Student: The target is an acyl carrier protein from Cytophagales: MTASQINNRLQGILTNIGISLTALTDQANFARDLGLDSLDVTDLLIQVEASFGIRIPDEDWGKLQTVGQVKDYIANETIFDSGQSA

The starting binder is a nanobody: QVQLQESGGGLVQPGGSLRLSCAASGFTSDDSVMSWVRQAPGEGREWVSSIDDEDGSTFYAKSVKGRFTIARDNVKNTLYLLMDSLKSDDTAVYYCAKFIFIGNGLTISWGQGTQVTVSS

Predicted complex (target, then binder):
């Protein structure tokens, strides 16, 4: 899965939830900056799991607070042999 | 516009097997994913399994891996979930979903669900 596909799918998920494209920076925090509550974040992560076919363990959910962190997590779970980068 | 219809649910005993079907009709895209999501009584939704329509890759939640198999018949445009070694914890309404990514957008289509009950 390419970085472009990851970005496009995640943008689709986040805009479907109602977040504007201009608010989607890697540093944007779901709760602090984007206004998502814990139920919204749970729905977001279920959509990520379903859309990318990745497993997000409960201990990792607490570490995924920004758009960039979710992008990096998805890349690590779906990367090619070229290494890990955001 | 994608329309999804689940079938194949029912009552089975623990250790039993079922095959769920999800007939899809309507618009398709190169960038789409089909998934099964379940909801047990009084609980939130739980992702079960996905198949990427582009490359056919399959994915499973830890709770079902090794017991469930997702498959797609591209000729019939039908998604399947083959469930083996069923447990009482698998009792839920099972929803088929299709995620269609076009440009910067996402359209999610959901079926109405099919009941699976695992009870002696």
């Amino acid at each position: 899965m390419t970085a472009s596909q990851i970005n496009n799918r995640l943008q689709g998920i986040l805009t479907n939830i109602g977040i504007s494209l201009t608010a989607l920076t890697d540093q944007a925090n779901f709760a602090r900056d984007l206004g998502l509550d814990s139920l919204d974040v749970t729905d977001l992560l279920i959509q990520v799991e379903a859309s990318f076919g990745i497993r997000i363990p409960d201990e990792d959910w607490g570490k995924l607070q920004t758009v960039g962190q979710v992008k990096d997590y998805i890349a690590n779970e779906t990367i090619f042999d070229s290494g890990q980068s955001a | 516009q994608v329309q999804l219809q689940e079938s194949g649910g029912g009552l089975v005993q623990p250790g039993g097997s079922l095959r769920l079907s999800c007939a899809a009709s309507g618009f398709t895209s190169d960038d789409s994913v089909m998934s099964w999501v379940r909801q047990a009584p009084g609980e939130g939704r739980e992702w079960v399994s996905s198949i990427d329509d582009e490359d056919g890759s399959t994915f499973y939640a830890k709770s079902v891996k090794g017991r469930f198999t997702i498959a797609r018949d591209n000729v019939k445009n039908t998604l399947y979930l083959l469930m083996d070694s069923l447990k009482s914890d698998d009792t839920a309404v099972y929803y088929c979903a299709k995620f269609i990514f076009i440009g910067n957008g996402l359209t999610i289509s959901w079926g109405q669900g099919t009941q699976v009950t695992v009870s002696s």

How does it sit?

Tutor: The structures and binding effects we discuss are all computed, not observed. Numbering is sequential along each chain, with no antibody scheme.

The nanobody covers a mostly helical surface. Its Asp31 and Asp52 form salt bridges with target Arg9, while its Ser35 and Ser50 hydrogen-bond to the backbone of target Ala50. Framework Trp47 lies where a target helix runs into a loop. From CDR3, Phe99 and Ile108 meet target Gln47, and Phe101 and Leu106 meet target Ile13.

Student: In the first round, does the binder mutation Ile108 to Leu weaken or strengthen the grip?

Tutor: It greatly strengthens the predicted grip. Both side chains rest against target Gln47, but binder Trp47 now also reaches target Arg55, and binder Phe99 reaches target Ser51. Leucine branches farther from the backbone, which may let the surfaces settle together. This becomes the parent, the best design so far, on which new mutations are made.

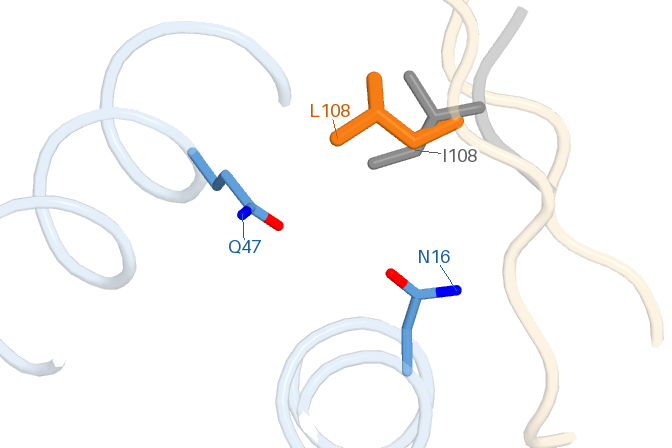
Binder Ile108 to Leu beside target Asn16 and Gln47, with the old side chain gray, the new one orange and target residues blue. These views use one predicted model apiece and draw its polar contacts as dashes; the text follows the consensus of the predictions, so the two can differ.

Student: Will the target be bound less tightly after Ser35 to Asp, Phe99 to His and Phe101 to Ala?

Tutor: Yes, far less tightly, by prediction. In the parent, CDR1's Ser35 bonds to the target backbone, and the phenylalanines cover a patch including target Ile13, Ala50 and Ser51. The variant cannot be placed reliably, so a cost from burying charge or losing hydrophobic surface is only an inference.

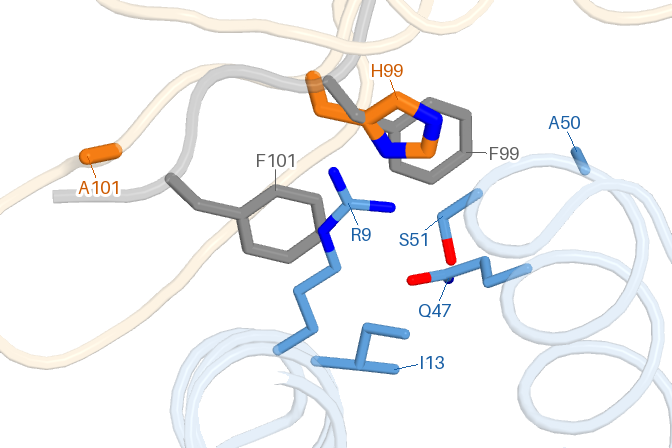
Phe99 to His and Phe101 to Ala, overlaid on the parent's pose near target Arg9, Ile13, Gln47 and Ser51.

Student: Say we introduce Asp52 to Leu, Phe59 to Thr and Gly103 to Tyr. Gain, loss or no real change?

Tutor: A large predicted loss. In CDR2, Leu52 cannot keep the salt bridge to target Arg9, although Thr59 stays against target Gly53 and adds a hydrogen bond to its backbone. Tyr103 finds no lasting partner, and binder Leu106 loses its backbone bond to target Asn16. The missing charge pair is a plausible cause, but it isn't isolated.

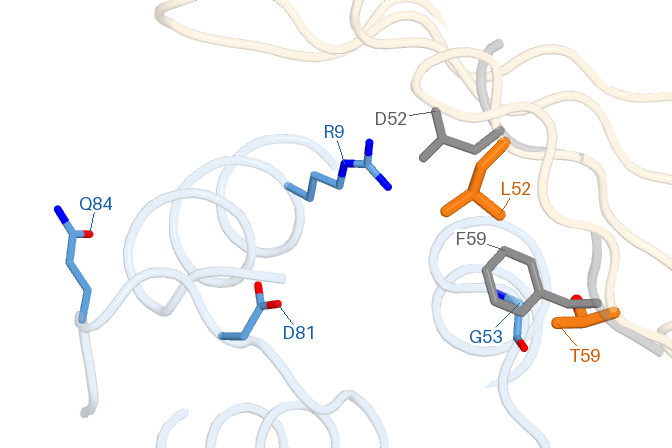
Phe59 to Thr and Asp52 to Leu, with target Arg9 and Gly53.

Student: Tell me whether Val33 to Ile, Ser50 to Gly and Asp52 to Ser raise binding.

Tutor: They don't; computed binding falls steeply. The parent's Val33, in CDR1, touches target Ser51, while its Ser50 and Asp52 hold target Ala50 and Arg9. No dependable pose emerges, but glycine lacks the hydroxyl and serine the charge that those CDR2 contacts use.

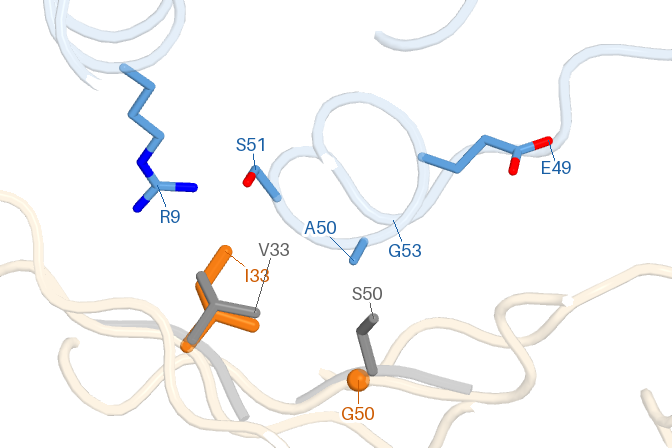
Val33 to Ile and Ser50 to Gly, near target Ala50, Ser51 and Gly53.

Student: How does binding shift, if at all, with Asp53 to Glu, Phe101 to Trp and Asn104 to Pro?

Tutor: It shifts upward in the prediction, making this the parent. Trp101 keeps phenylalanine's packing against target Arg9, Ile13 and Ser51, and its ring NH allows a hydrogen bond to that arginine's backbone. Pro104 gives up asparagine's contact with target Leu21 and only skims the surface, but neighboring Gly103 gains a backbone bond to target Asn8, perhaps because proline stiffens the loop. Binder position 53 has no stable contact either way. The credit belongs to the set.

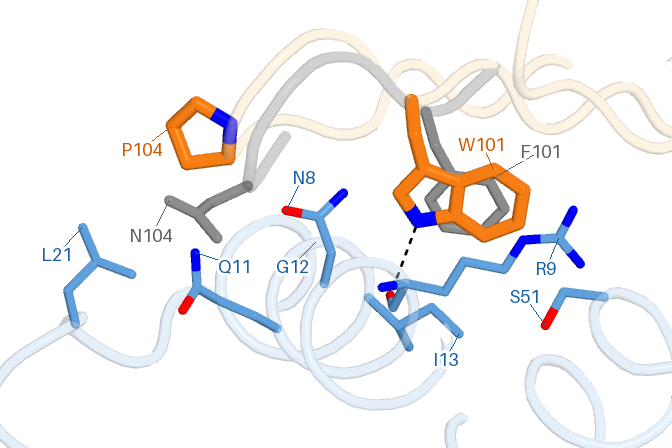
Phe101 to Trp and Asn104 to Pro, with target Asn8, Arg9, Ile13 and Leu21.

Student: What is the impact of Phe99 to His, Pro104 to His and Gly105 to Ser on binding strength?

Tutor: Predicted strength drops sharply. The parent's Pro104 and Gly105 only graze the target, whereas Phe99 lies against target Gln47, Ala50 and Ser51. A more polar ring may suit that patch poorly, though the variant's placement is too uncertain to tell.

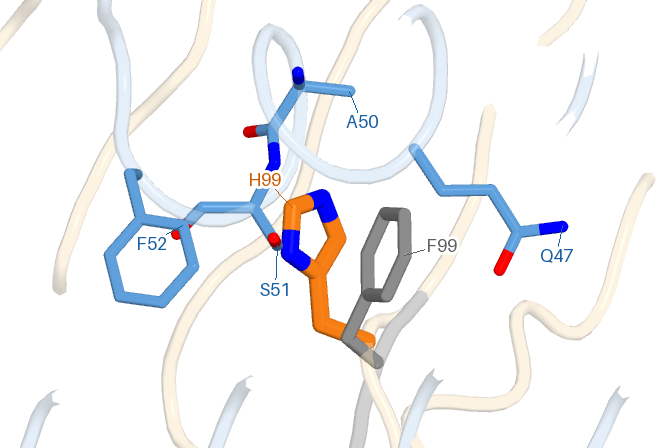
Phe99 to His, superimposed on the parent's pose beside target Gln47, Ala50 and Ser51.

Student: Do Ser50 to Val, Gly103 to Ser and Leu108 to Tyr weaken or strengthen the grip?

Tutor: They weaken the modelled grip severely. Val50 still touches target Ala50 but has no hydroxyl for its backbone, and Ser103 loses the bond to target Asn8. Tyr108 stays on target Gln47, while binder Phe99 leaves target Ser51 and framework Arg45 loses a salt bridge to target Asp43. New hydrogen bonds to target Ile54 and Thr15 apparently cannot compensate.

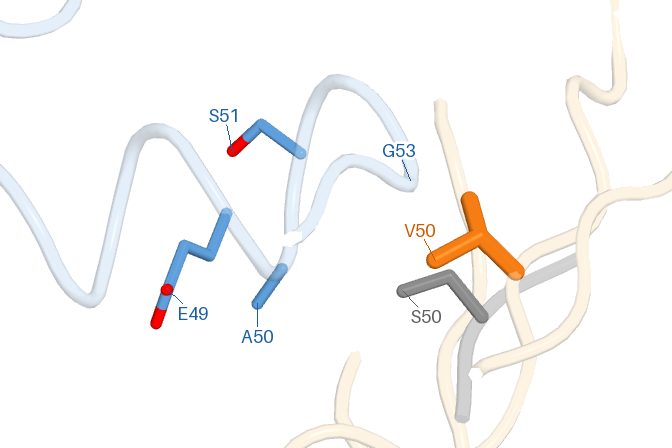
Ser50 to Val, with target Glu49, Ala50, Ser51 and Gly53.

Student: Is the target held less tightly after Phe99 to Gln, Pro104 to Glu and Leu106 to Phe?

Tutor: Yes, the expected hold is much looser. Gln99 bonds to the backbone of target Gln47 and Ser51 but packs only against the latter. Phe106 keeps leucine's contacts and adds a backbone bond to target Asn16, while Glu104 engages nothing consistently. Binder Ser35 and Gly103 lose their hydrogen bonds. Polar contacts seem a poor substitute for the ring at 99.

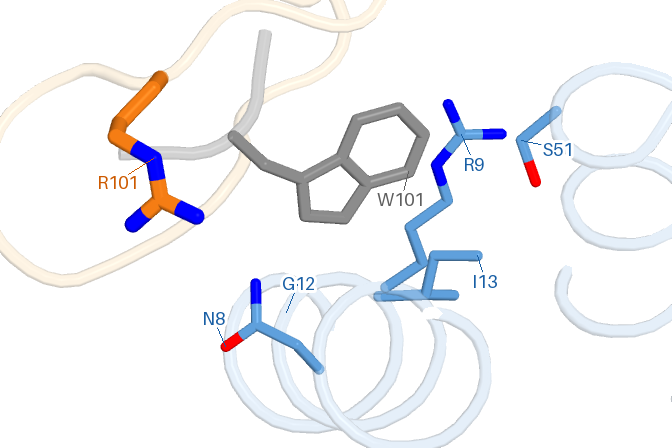
Trp101 to Arg, overlaid on the parent's pose near target Arg9, Ile13 and Ser51.

Student: Step back to the round just before that one, on the same parent. With Ser35 to Thr, Asp52 to Thr and Trp101 to Arg, is it gain, loss or no real change?

Tutor: A heavy predicted loss, with no trustworthy pose. Thr35 adds bulk where serine bonds to target Ala50. The other mutations remove an acid paired with target Arg9 and replace the ring beside it with a positive charge, which could repel it.

That round and the one with Gln99 and Phe106 both leave the parent unchanged.

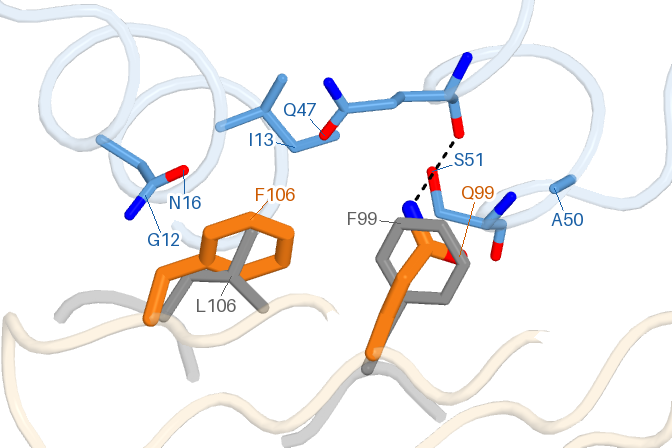
Leu106 to Phe and Phe99 to Gln, with target Ile13, Asn16, Gln47 and Ser51.

Student: Do Phe59 to Lys, Trp101 to His and Leu106 to Asn raise binding?

Tutor: No, they lower predicted binding greatly. In the parent, Phe59 covers target Gly53, Trp101 and Leu106 share target Ile13, and Leu106 also meets target Gly12 and Asn16. All the replacements are more polar and probably cover these surfaces poorly, but the new arrangement is unresolved.

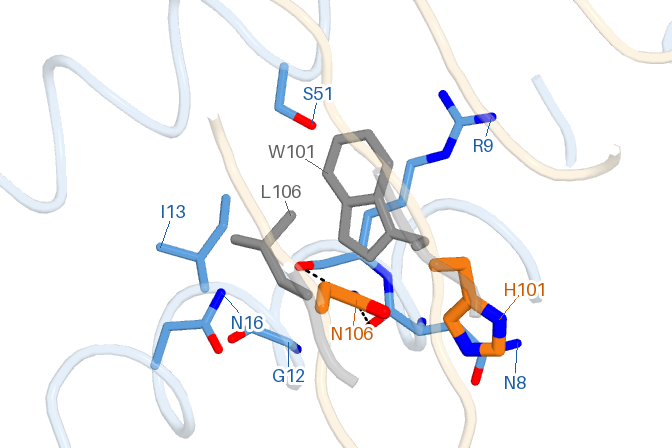
Leu106 to Asn and Trp101 to His, near target Arg9, Gly12, Ile13 and Asn16.

Student: What impact does Gly105 to Tyr have by itself?

Tutor: Computed binding strength is about the same, so the parent stays. Glycine brushes target Gly12, and tyrosine makes no persistent contact, although framework Arg45 now meets target Ile46. This CDR3 position appears to have room for a large side chain.

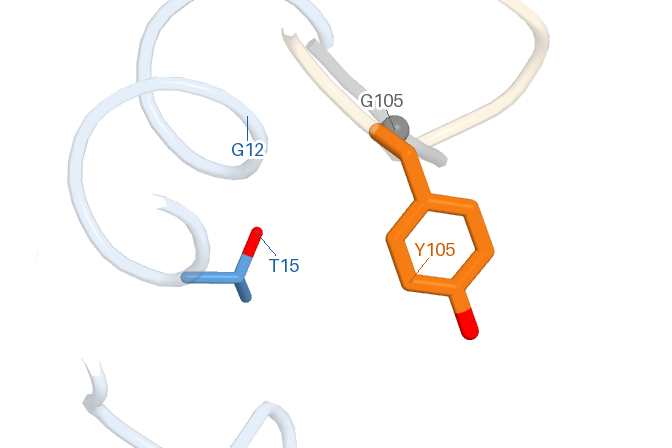
Gly105 to Tyr, beside target Gly12 and Thr15.

Student: Is the grip weaker or stronger with Gly105 to Asp, Leu106 to Phe and Leu108 to Tyr?

Tutor: Weaker, the prediction says. Asp105 has no regular partner, both rings retain the leucines' contacts, and Phe106 adds a backbone bond to target Asn16. However, binder Gly103 loses its bond to target Asn8, suggesting that CDR3 sits differently.

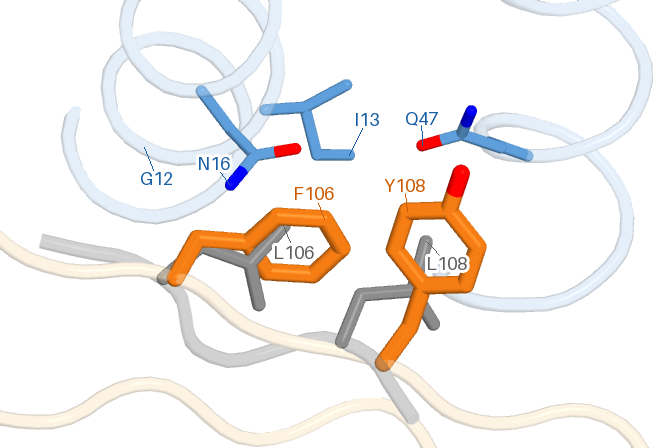
Leu106 to Phe and Leu108 to Tyr, with target Gly12, Ile13, Asn16 and Gln47.

Student: Will binding be less tight after Asp31 to Trp, Glu54 to Asn and Trp101 to Gln?

Tutor: Yes, it is predicted to be far less tight. The parent's Glu54 has no firm contact, but its Asp31 pairs with target Arg9, and Trp101 lies against the same arginine. Losing both acid and ring may undo that site, though there is no reliable structure to check.

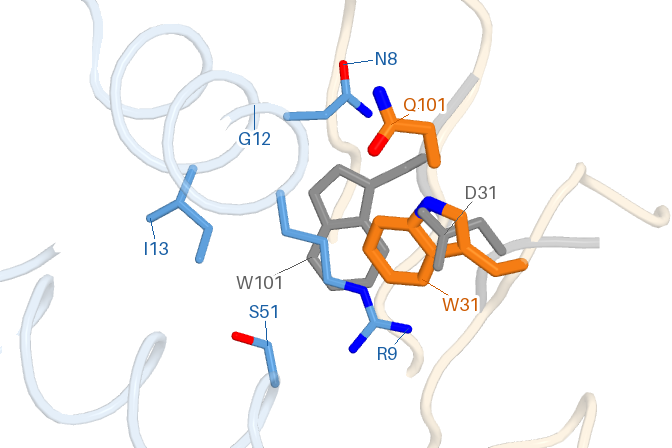
Trp101 to Gln and Asp31 to Trp, placed on the parent's pose near target Arg9, Ile13 and Ser51.

Student: Suppose we make Asp52 to Glu, Trp101 to Phe and Leu106 to Val. Gain, loss or neither?

Tutor: A loss in modelled binding. Glu52 preserves the salt bridge, and Phe101 keeps the packing without the bond to target Arg9's backbone. The shorter Val106 no longer reaches target Ile13, and binder Gly103 lets go of target Asn8. Any of these could contribute.

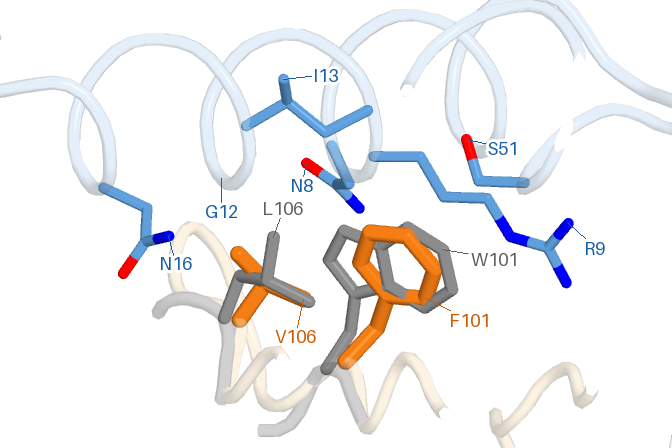
Trp101 to Phe and Leu106 to Val, with target Arg9, Gly12, Ile13 and Asn16.

Student: Say whether Trp101 to Phe, Gly103 to Arg and Gly105 to Tyr raise binding.

Tutor: They do raise predicted binding, and this becomes the parent. Phe101 again keeps the packing without the hydrogen bond. Arg103 both bonds to and lies against target Asn8, where glycine offers only a backbone bond, and binder Pro104 settles onto target Gln11 and Leu21. Tyr105 makes only glancing contact. Since that tyrosine alone changes little, arginine is a likely contributor, though no round isolates it.

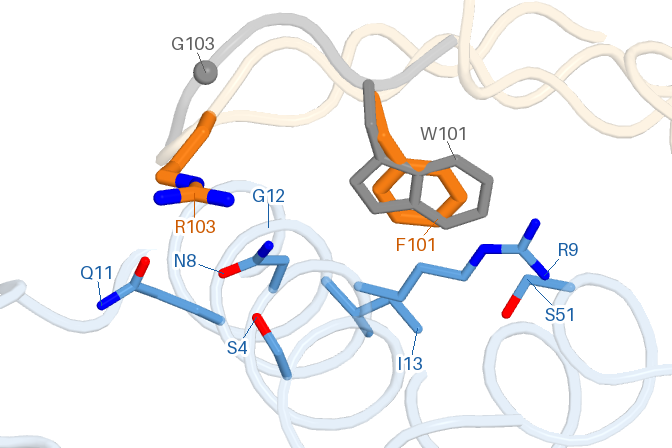
Trp101 to Phe and Gly103 to Arg, near target Asn8, Arg9, Gln11 and Ile13.

Student: Which way, if any, does binding shift with Leu108 to Phe?

Tutor: Far downward, as computed. Phenylalanine still meets target Gln47, and binder Leu106 gains a backbone bond to target Asn16, but binder Phe99 loses target Ser51. That contact first appears with Leu108, so leucine's shape may fit here better than either isoleucine or a bulky ring.

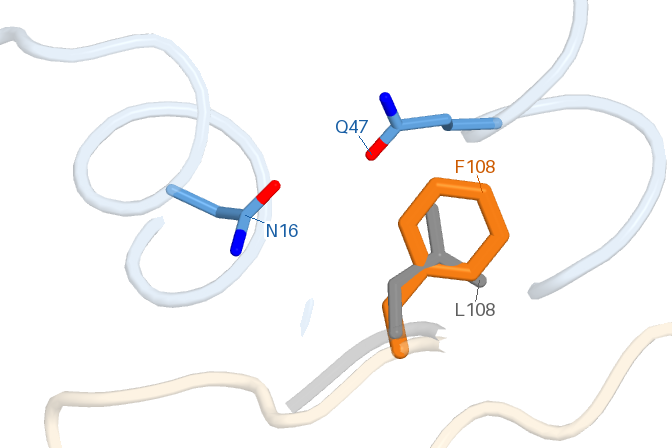
Leu108 to Phe, beside target Asn16 and Gln47.

Student: Which design ranks highest overall?

Tutor: The one carrying Asp53 to Glu, Gly103 to Arg, Asn104 to Pro, Gly105 to Tyr and Ile108 to Leu. It has a confidently modelled interface and is predicted to bind far better than the start.

Its sequence is: QVQLQESGGGLVQPGGSLRLSCAASGFTSDDSVMSWVRQAPGEGREWVSSIDEEDGSTFYAKSVKGRFTIARDNVKNTLYLLMDSLKSDDTAVYYCAKFIFIRPYLTLSWGQGTQVTVSS

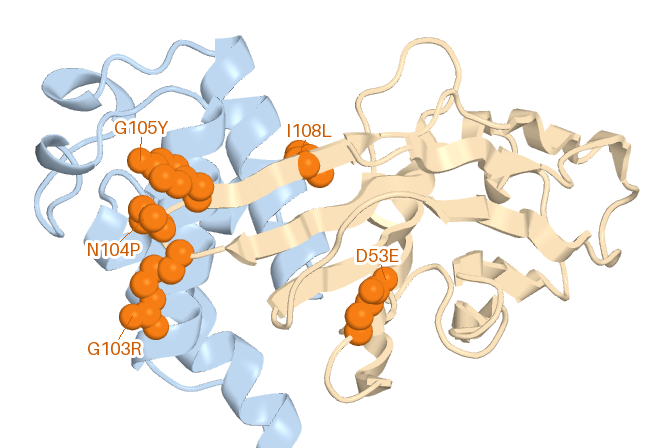
The whole final complex, with the target pale blue, the binder pale orange and side chains that differ from the start as orange spheres.

Student: So what does this target want from a binder?

Tutor: The predictions favor a hydrophobic CDR3 face: phenylalanine at 99, phenylalanine or tryptophan at 101, and leucines at 106 and 108. Around it, they favor acids at 31 and 52 for target Arg9, serines at 35 and 50 for the backbone of target Ala50, and binder Trp47 and Phe59 over target Gly53. Binder Arg103 with Pro104 suits the helix bearing target Asn8, while position 105 accepts glycine or tyrosine.

The evidence is cleanest at 108, since most other mutations come in groups. The predictions argue against an aromatic ring there, polar replacements on the hydrophobic face, and removing the acids that pair with target Arg9.